The starting design was a nanobody directed at a LytTR family transcriptional regulator from Spirosoma, or possibly a single domain of it. Every structure here was modelled, and each outcome reflects a predicted interface rather than a measured affinity. Numbering runs sequentially along each chain, without an antibody scheme.

Target: MVFCLKHEPDLSNQLLNWPPLRVYSAISGHQWLTTADLVYLAGEHNYSWLHWADGSRILIPYTLKRMQTQLPPTSFIRLHRSFVVNRKFVERVETHPTANHQLYLCTGTSLPISRKRWSIVRGQLKLVKVGIGTDR

Starting nanobody: QVQLQESGGGLVQPGGSLRLSCTASESIDSLDLMGWYRQISGKERELVARINIKDGKIDYSDSVKGRFTITRDNTKNTVYLQMNSLKRGDTAVYYCNAIQFLGIGSLEIWGQGTQVTVSS

Computed backbone of the complex, before any changes:
């Protein structure tokens, strides 16, 4: 089955007003990145990969749980023990009868939703089922 | 900039052992993390083992726990991956990786990779 957001998120002002993250790389030096451009986070033991819309990523020594507490809670949704997504970039979700569901981003990436979190994630994203055979 | 060189890959039978080496071009004391990722054909690169250079804490992926051991030799600027009880599913290109934390950002450093093939 395919699910889409019921209506567009109205959280743009919250994301723009949230304190920017100060990020450093040896290539680009210090820069300030808003959470509006942060697409998803991937946990890796006690570390987190932060992925931005420009395709860049950064590993930081914070757990995914800790990072989630520093982000707008209505915009950043926990999908899986290893993934948090910015709802701004969510395009659709496709359900599977026996495996993790797949959340598709408008950036072309897909992320798993754990089956036990599906009910919570569906509610948090306010997803609605798309009609079978019409696909609109 | 630090460069990483892997060695020790090769062909091995199931149940066999290999030892990978990764040597840094500069002292590893300047790095925060060193370790190994692997890319199984058709899959994304995944963490295998990682050691925090500063405090010695080690992470292993669940798929290799109990079979693989990461160690280091600071005098040689080298980390090792001892791979025991190898399985066909361990066949991959193994990449050495280092991370240097820079405030809240990080620098990723990658080796060129070494092939490990487990087949009879």

The nanobody sat against a group of strands and their adjoining loops. Its Tyr37, Leu47 and Arg50 surrounded the target's Glu44, with Tyr37 giving a hydrogen bond and Arg50 both a salt bridge and a backbone hydrogen bond. Nearby, binder Leu33 lay against target Tyr47, and binder Asp59 against His45. CDR3 covered the rest: Phe101 met the target's Tyr47, Ile60 and Pro61, Ser106 hydrogen-bonded to the backbone of Leu59, and Glu108 reached Trp49 and Arg57.

Each mutant was built on, and compared with, the incumbent, the best design up to that point. All mutations were in the nanobody.

## Mutant 1: position 108

Changing glutamate 108 to aspartate in CDR3 was predicted to impair binding. Glu108 had rested against the target's Trp49 and formed a salt bridge with Arg57, whereas the mutant could not be placed reliably. Aspartate keeps the charge but is one carbon shorter, so reach probably mattered. Glutamate stayed.

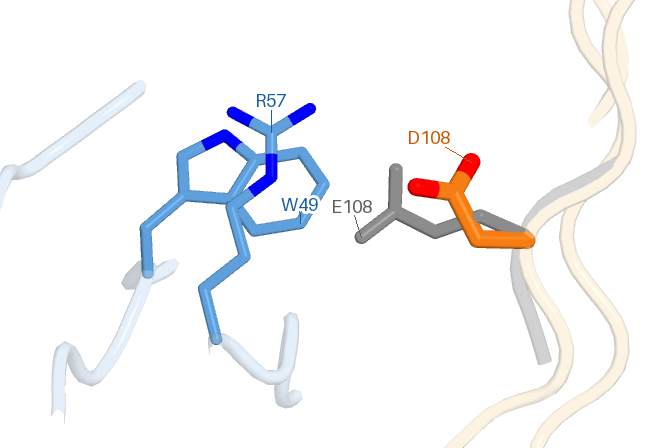
Glutamate 108 to aspartate, overlaid on the earlier pose near Trp49 and Arg57, with the old side chain gray, the new one orange and target residues blue. Throughout, dashed lines are the polar contacts of just the one model drawn; the discussion ignores those that don't recur across predictions.

## Mutant 2: positions 102, 105 and 106

Leucine 102 to arginine, glycine 105 to leucine and serine 106 to alanine, all in CDR3, made a far poorer predicted binder, and were dropped. Leu102 had touched the target's Tyr24, Gly105 had grazed Val23, Tyr24 and Ile58, and Ser106 had bonded to the Leu59 backbone. No dependable pose emerged. Removing the serine hydroxyl was one plausible cause, but it was not isolated.

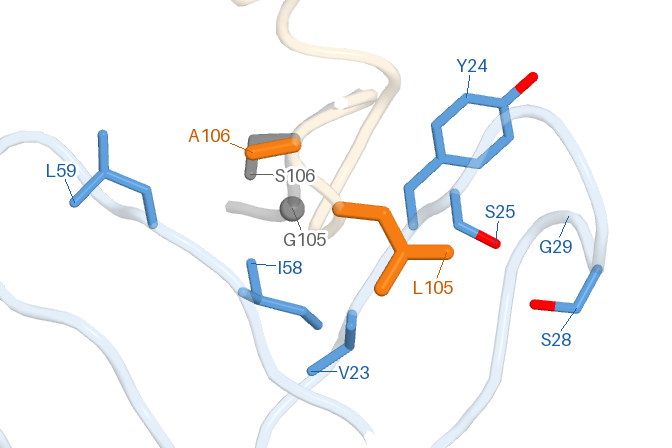
Glycine 105 to leucine and serine 106 to alanine, overlaid on the earlier pose near target Val23, Tyr24, Ile58 and Leu59.

## Mutant 3: positions 99 and 104

Two CDR3 mutations, isoleucine 99 to leucine and isoleucine 104 to leucine, were together predicted to be harmful. Ile99 had lain against the target's Leu59, and Ile104 against Leu21 and Arg22. The mutant's placement was uncertain, and it was discarded. Both swaps preserved size and hydrophobicity, suggesting that side-chain branching mattered at one site or both.

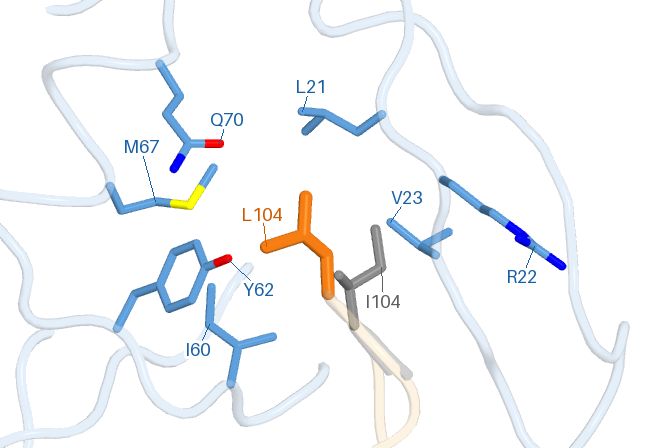
Isoleucine 104 to leucine, with target Leu21, Arg22 and Val23.

## Mutant 4: position 105

Mutating glycine 105 to threonine in CDR3 was predicted to improve binding, and this mutant became the incumbent. Both residues only brushed the target's Val23, Tyr24 and Ile58, so contacts did not explain the gain. Threonine allows fewer backbone conformations than glycine and may have steadied the loop.

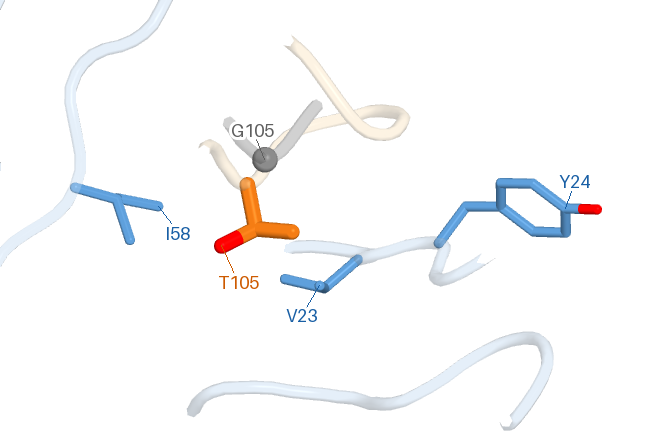
Glycine 105 to threonine, beside target Val23, Tyr24 and Ile58.

## Mutant 5: positions 104 and 106

Isoleucine 104 to glutamate with serine 106 to valine was predicted to impair binding severely, leaving the incumbent in place. Ile104 had contacted the target's Leu21, and Ser106 the backbone of Leu59; the mutant had no trustworthy pose. As in mutant 2, the hydroxyl at 106 was gone, though again alongside another change.

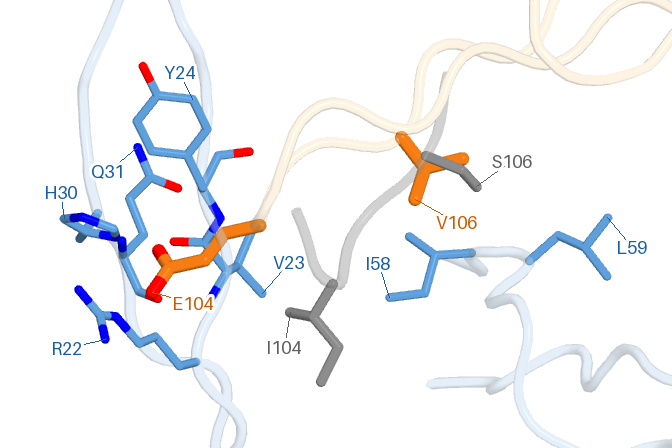
Isoleucine 104 to glutamate and serine 106 to valine, overlaid on the earlier pose near target Arg22, Val23, Ile58 and Leu59.

## Mutant 6: position 101

With phenylalanine 101 to valine in CDR3, the nanobody was a poorer predicted binder. The ring had spanned the target's Tyr47, Ile60 and Pro61, while valine met Ser25 in a shifted pose. Binder Leu33 gained target Leu59, and binder Asp59 bonded to Asn46, but Arg50 lost its packing and backbone hydrogen bond with Glu44. The new contacts apparently did not repay these losses, and phenylalanine was retained.

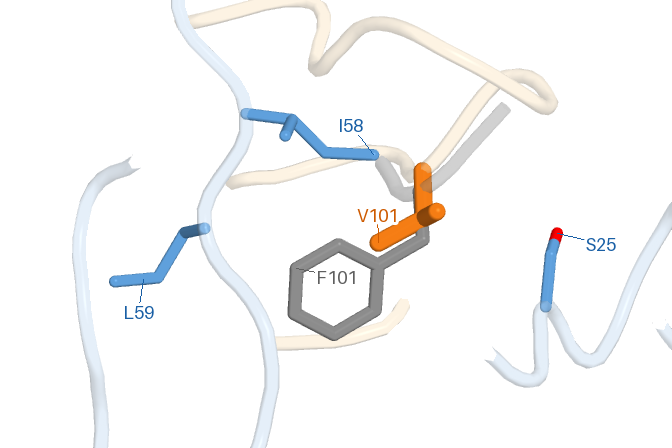
Phenylalanine 101 to valine, with the old binder overlaid on the new pose near target Ser25, Ile58 and Leu59.

## Mutant 7: positions 101, 104 and 105

Phenylalanine 101 to leucine, isoleucine 104 to aspartate and threonine 105 to glycine were jointly predicted to be very harmful. The pose moved: Leu101 left the phenylalanine's site for the target's Ser25 and Leu59, making a backbone hydrogen bond to Ser25. Asp104 gave up Leu21 and only skimmed Gln31, Gly105 kept just a faint touch on Ile58, and binder Ile99 traded Leu59 for Trp49. Undoing the helpful threonine may have contributed. Nothing was carried forward.

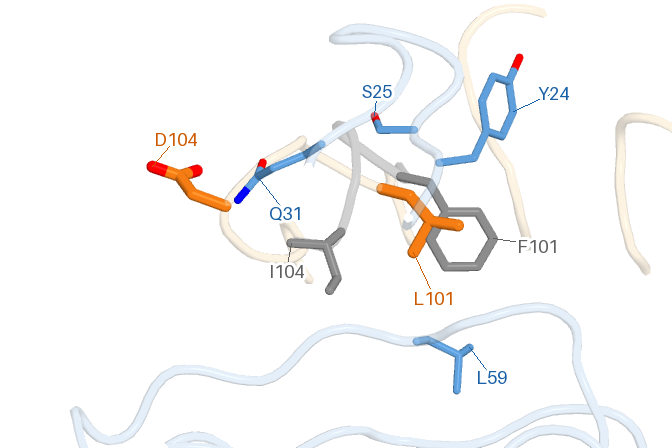
Phenylalanine 101 to leucine and isoleucine 104 to aspartate, with the old binder overlaid on the new pose near target Ser25, Gln31 and Leu59.

## Mutant 8: positions 59 and 103

Combining aspartate 59 to isoleucine in CDR2 with glycine 103 to tryptophan in CDR3 gave a much poorer predicted binder, which was set aside. Asp59 had touched the target's His45, while Gly103 had no consistent partner. The mutant could not be positioned with confidence. A loop glycine can matter for its flexibility alone, though losing the polar group at 59 could also have been responsible.

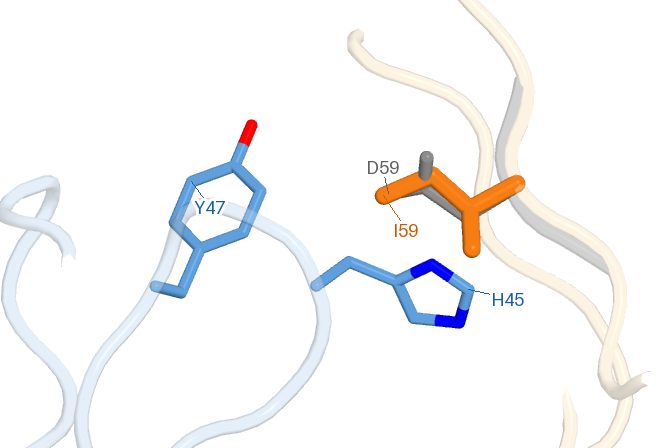
Aspartate 59 to isoleucine, overlaid on the earlier pose near target His45 and Tyr47.

## Mutant 9: positions 59, 103 and 105

Aspartate 59 to glutamine, glycine 103 to lysine and threonine 105 to leucine were predicted to impair binding greatly. Before the changes, Asp59 had met the target's His45, Gly103 had no lasting contact, and Thr105 had grazed Val23, Tyr24 and Ile58. Afterwards, no reliable pose was found. Crowding of CDR3 by longer side chains was a possible reason. The incumbent stood.

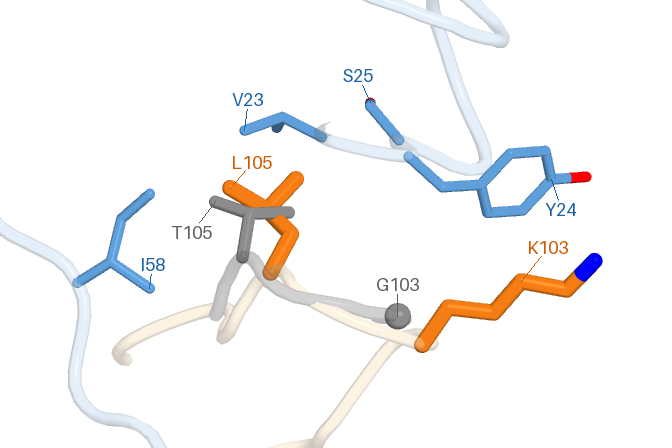
Threonine 105 to leucine and glycine 103 to lysine, with target Val23, Tyr24, Ser25 and Ile58.

## Mutant 10: positions 50, 59 and 102

Arginine 50 to leucine and aspartate 59 to glycine in CDR2, plus leucine 102 to lysine in CDR3, were predicted to be highly harmful and were rejected. Arg50 had engaged the target's Glu44 and Tyr47, Asp59 had met His45, and Leu102 had only brushed Tyr24. The new pose was undetermined. Leucine cannot form the salt bridge to Glu44, making it the likeliest suspect, although it was never tested alone.

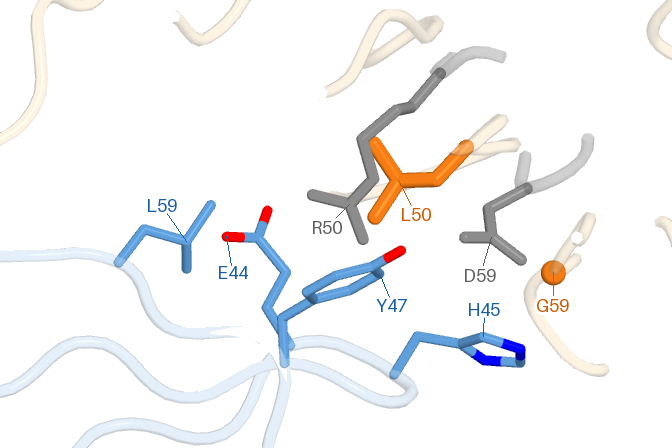
Arginine 50 to leucine and aspartate 59 to glycine, with target Glu44, His45 and Tyr47.

## Mutant 11: position 104

On its own, isoleucine 104 to aspartate yielded a better predicted binder and the next incumbent. Ile104 had leaned on the target's Leu21, while aspartate had no persistent partner, so contacts offered no explanation. The Leu21 contact was evidently dispensable. This mutation had also been part of mutant 7, showing how a combination can conceal a useful change.

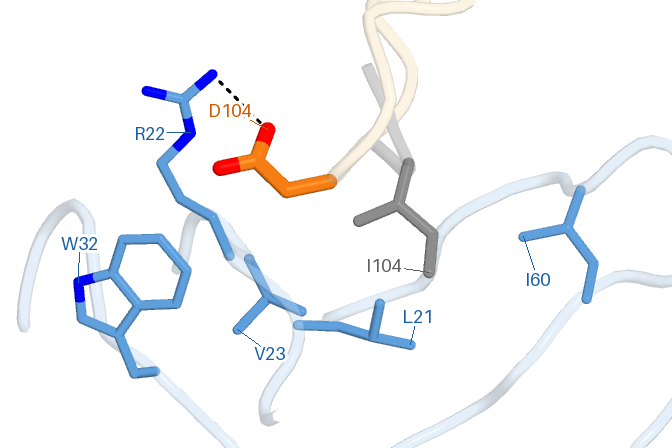
Isoleucine 104 to aspartate, near target Leu21, Arg22 and Val23.

## Mutant 12: positions 99 and 105

Isoleucine 99 to asparagine together with threonine 105 to valine was predicted to impair binding sharply. In a displaced pose, Asn99 hardly reached the target's Leu59, which isoleucine had packed against. Val105 settled against Val23, where threonine had only grazed Ile58, and binder Asp104 gained a hydrogen bond to Tyr62. Putting a polar amide beside a leucine may have outweighed these additions, but the mutations were not separated. Neither was kept.

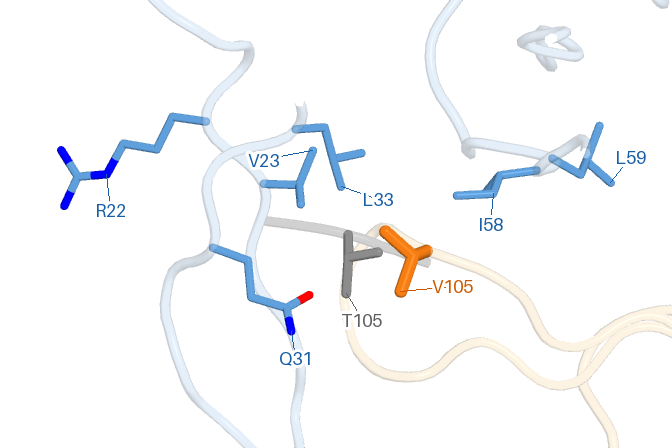
Threonine 105 to valine, with target Val23, Ile58 and Leu59.

## Mutant 13: positions 33 and 101

Leucine 33 to tyrosine in CDR1 and phenylalanine 101 to leucine were predicted to be helpful as a pair, and both entered the incumbent. The pose shifted. Tyr33 kept the leucine's contact with the target's Tyr47, extended to Leu59 and Pro61, and hydrogen-bonded to the Leu59 backbone. Leu101 left Tyr47, Leu59, Ile60 and Pro61 for Ser25 and Ile58, with a backbone hydrogen bond to Ser25.

Binder Asp32 also engaged Ser25 and Ala26, while Arg50 lost its bond to the Glu44 backbone and binder Asn52 its bond to Tyr47. Tyrosine seemed to take over the aromatic role vacated by Phe101, a replacement that mutants 6 and 7 had lacked.

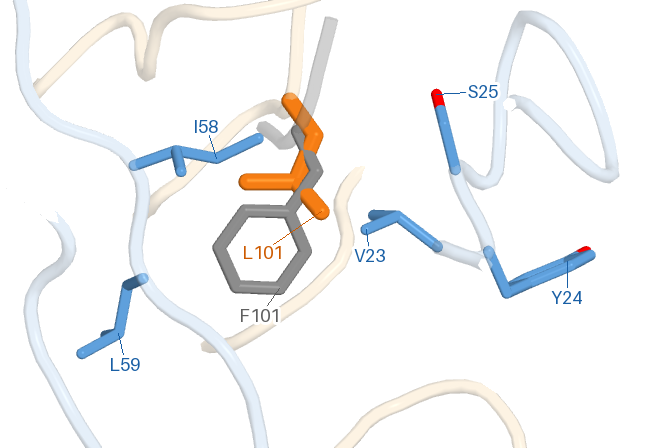
Phenylalanine 101 to leucine, with the old binder overlaid on the new pose near target Ser25, Ile58 and Leu59.

## Mutant 14: position 32

Aspartate 32 to tryptophan in CDR1 produced a far poorer predicted binder. Asp32 had nestled against the target's Ser25 and Ala26 and hydrogen-bonded to the Ala26 backbone. The mutant had no credible placement, perhaps because the indole was too bulky and could not reproduce the carboxylate's bond. Aspartate remained.

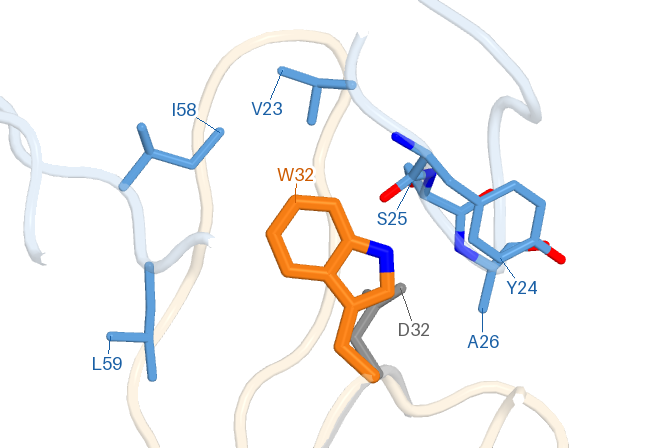
Aspartate 32 to tryptophan, overlaid on the earlier pose near target Tyr24, Ser25 and Ala26.

## Mutant 15: positions 59, 102 and 104

Aspartate 59 to threonine, leucine 102 to arginine and aspartate 104 to tyrosine were predicted to improve binding, giving a new incumbent. Asp104 had sat close to the target's like-charged Asp54. Tyr104 removed that pairing, lay against target Leu33 and Trp52, and hydrogen-bonded to Thr34 through both its side chain and backbone. Its own backbone bonded to Ser56, and that of binder Gly103 to Gln31.

Thr59 kept target His45 but lost the aspartate's bonds to Asn46, Arg102 grazed Ile27 as leucine had, and binder Ile99 lost Leu59. Tyrosine's ring and hydroxyl suited this mixed hydrophobic and polar patch and offered the likeliest explanation, though no mutant isolated it.

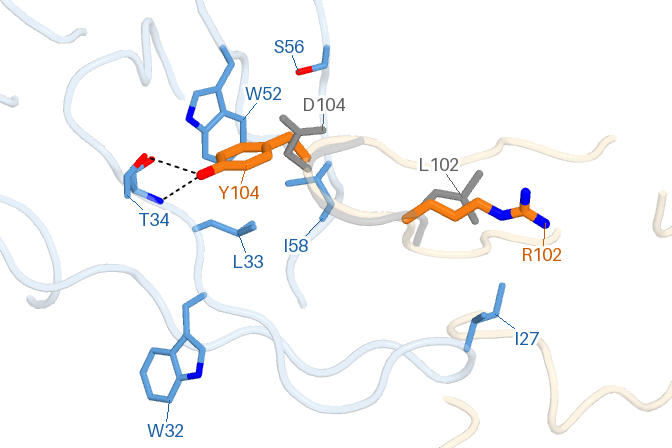
Aspartate 104 to tyrosine and leucine 102 to arginine, with target Ile27, Leu33, Thr34, Trp52 and Ser56.

## Mutant 16: positions 30 and 51

Serine 30 to glycine in CDR1 and isoleucine 51 to alanine in CDR2 were predicted to be harmless, with no clear benefit, so the incumbent was kept. Before and after, position 30 only skimmed the target's Ala26 and Ile27, and position 51 skimmed Tyr47. Binder Arg50 added a contact with Leu59. Both mutated side chains appeared peripheral to the interface.

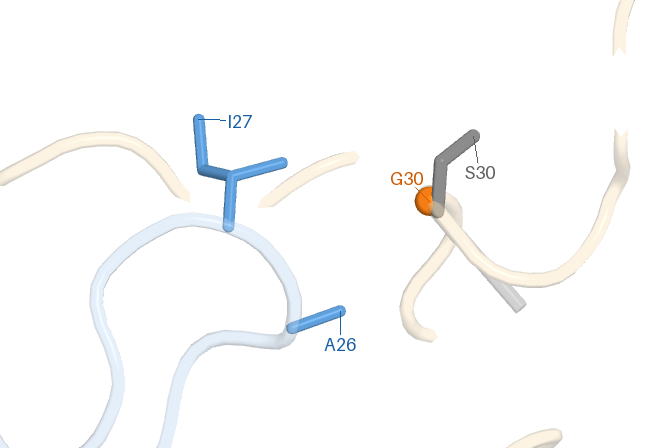
Serine 30 to glycine, beside target Ala26 and Ile27.

## The final design and the target's preferences

Mutant 15 was the best overall, a far better predicted binder than the start, with a confidently modelled interface. It carried the new residues Tyr33, Thr59, Leu101, Arg102, Tyr104 and Thr105.

Final nanobody: QVQLQESGGGLVQPGGSLRLSCTASESIDSLDYMGWYRQISGKERELVARINIKDGKITYSDSVKGRFTITRDNTKNTVYLQMNSLKRGDTAVYYCNAIQLRGYTSLEIWGQGTQVTVSS

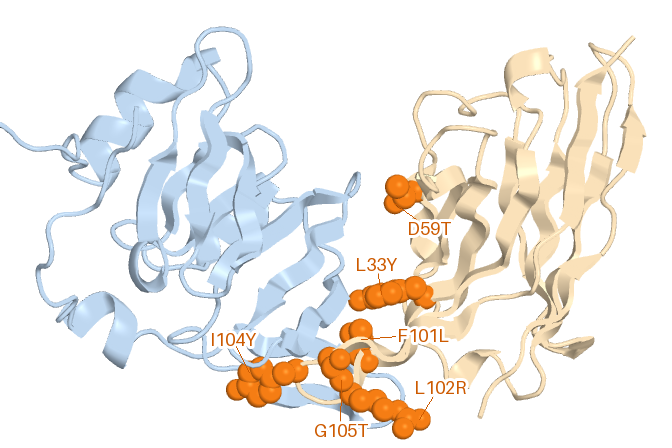
The whole final complex, with the target pale blue, the binder pale orange and side chains that differ from the start as orange spheres.

The predictions favored charged partners for two target residues: binder Arg50, supported by Tyr37 and Leu47, for Glu44, and the full length of binder Glu108 for Arg57 and neighboring Trp49. They favored an aromatic ring over the target's Tyr47, Leu59 and Pro61, supplied by Tyr33 in combination with Leu101, and another tyrosine at 104 for the target's Leu33, Thr34 and Trp52. Small polar side chains suited the exposed target backbone, with Asp32 bonding to Ala26 and Ser106 to Leu59. Threonine was preferred to glycine at 105.

The predictions argued against shortening Glu108, putting tryptophan at 32, or shrinking Phe101 without another ring to cover its site. More tentatively, since these came only in combinations, they disfavored replacing Arg50, Ile99 or Gly103, removing the hydroxyl of Ser106, and placing leucine at 105.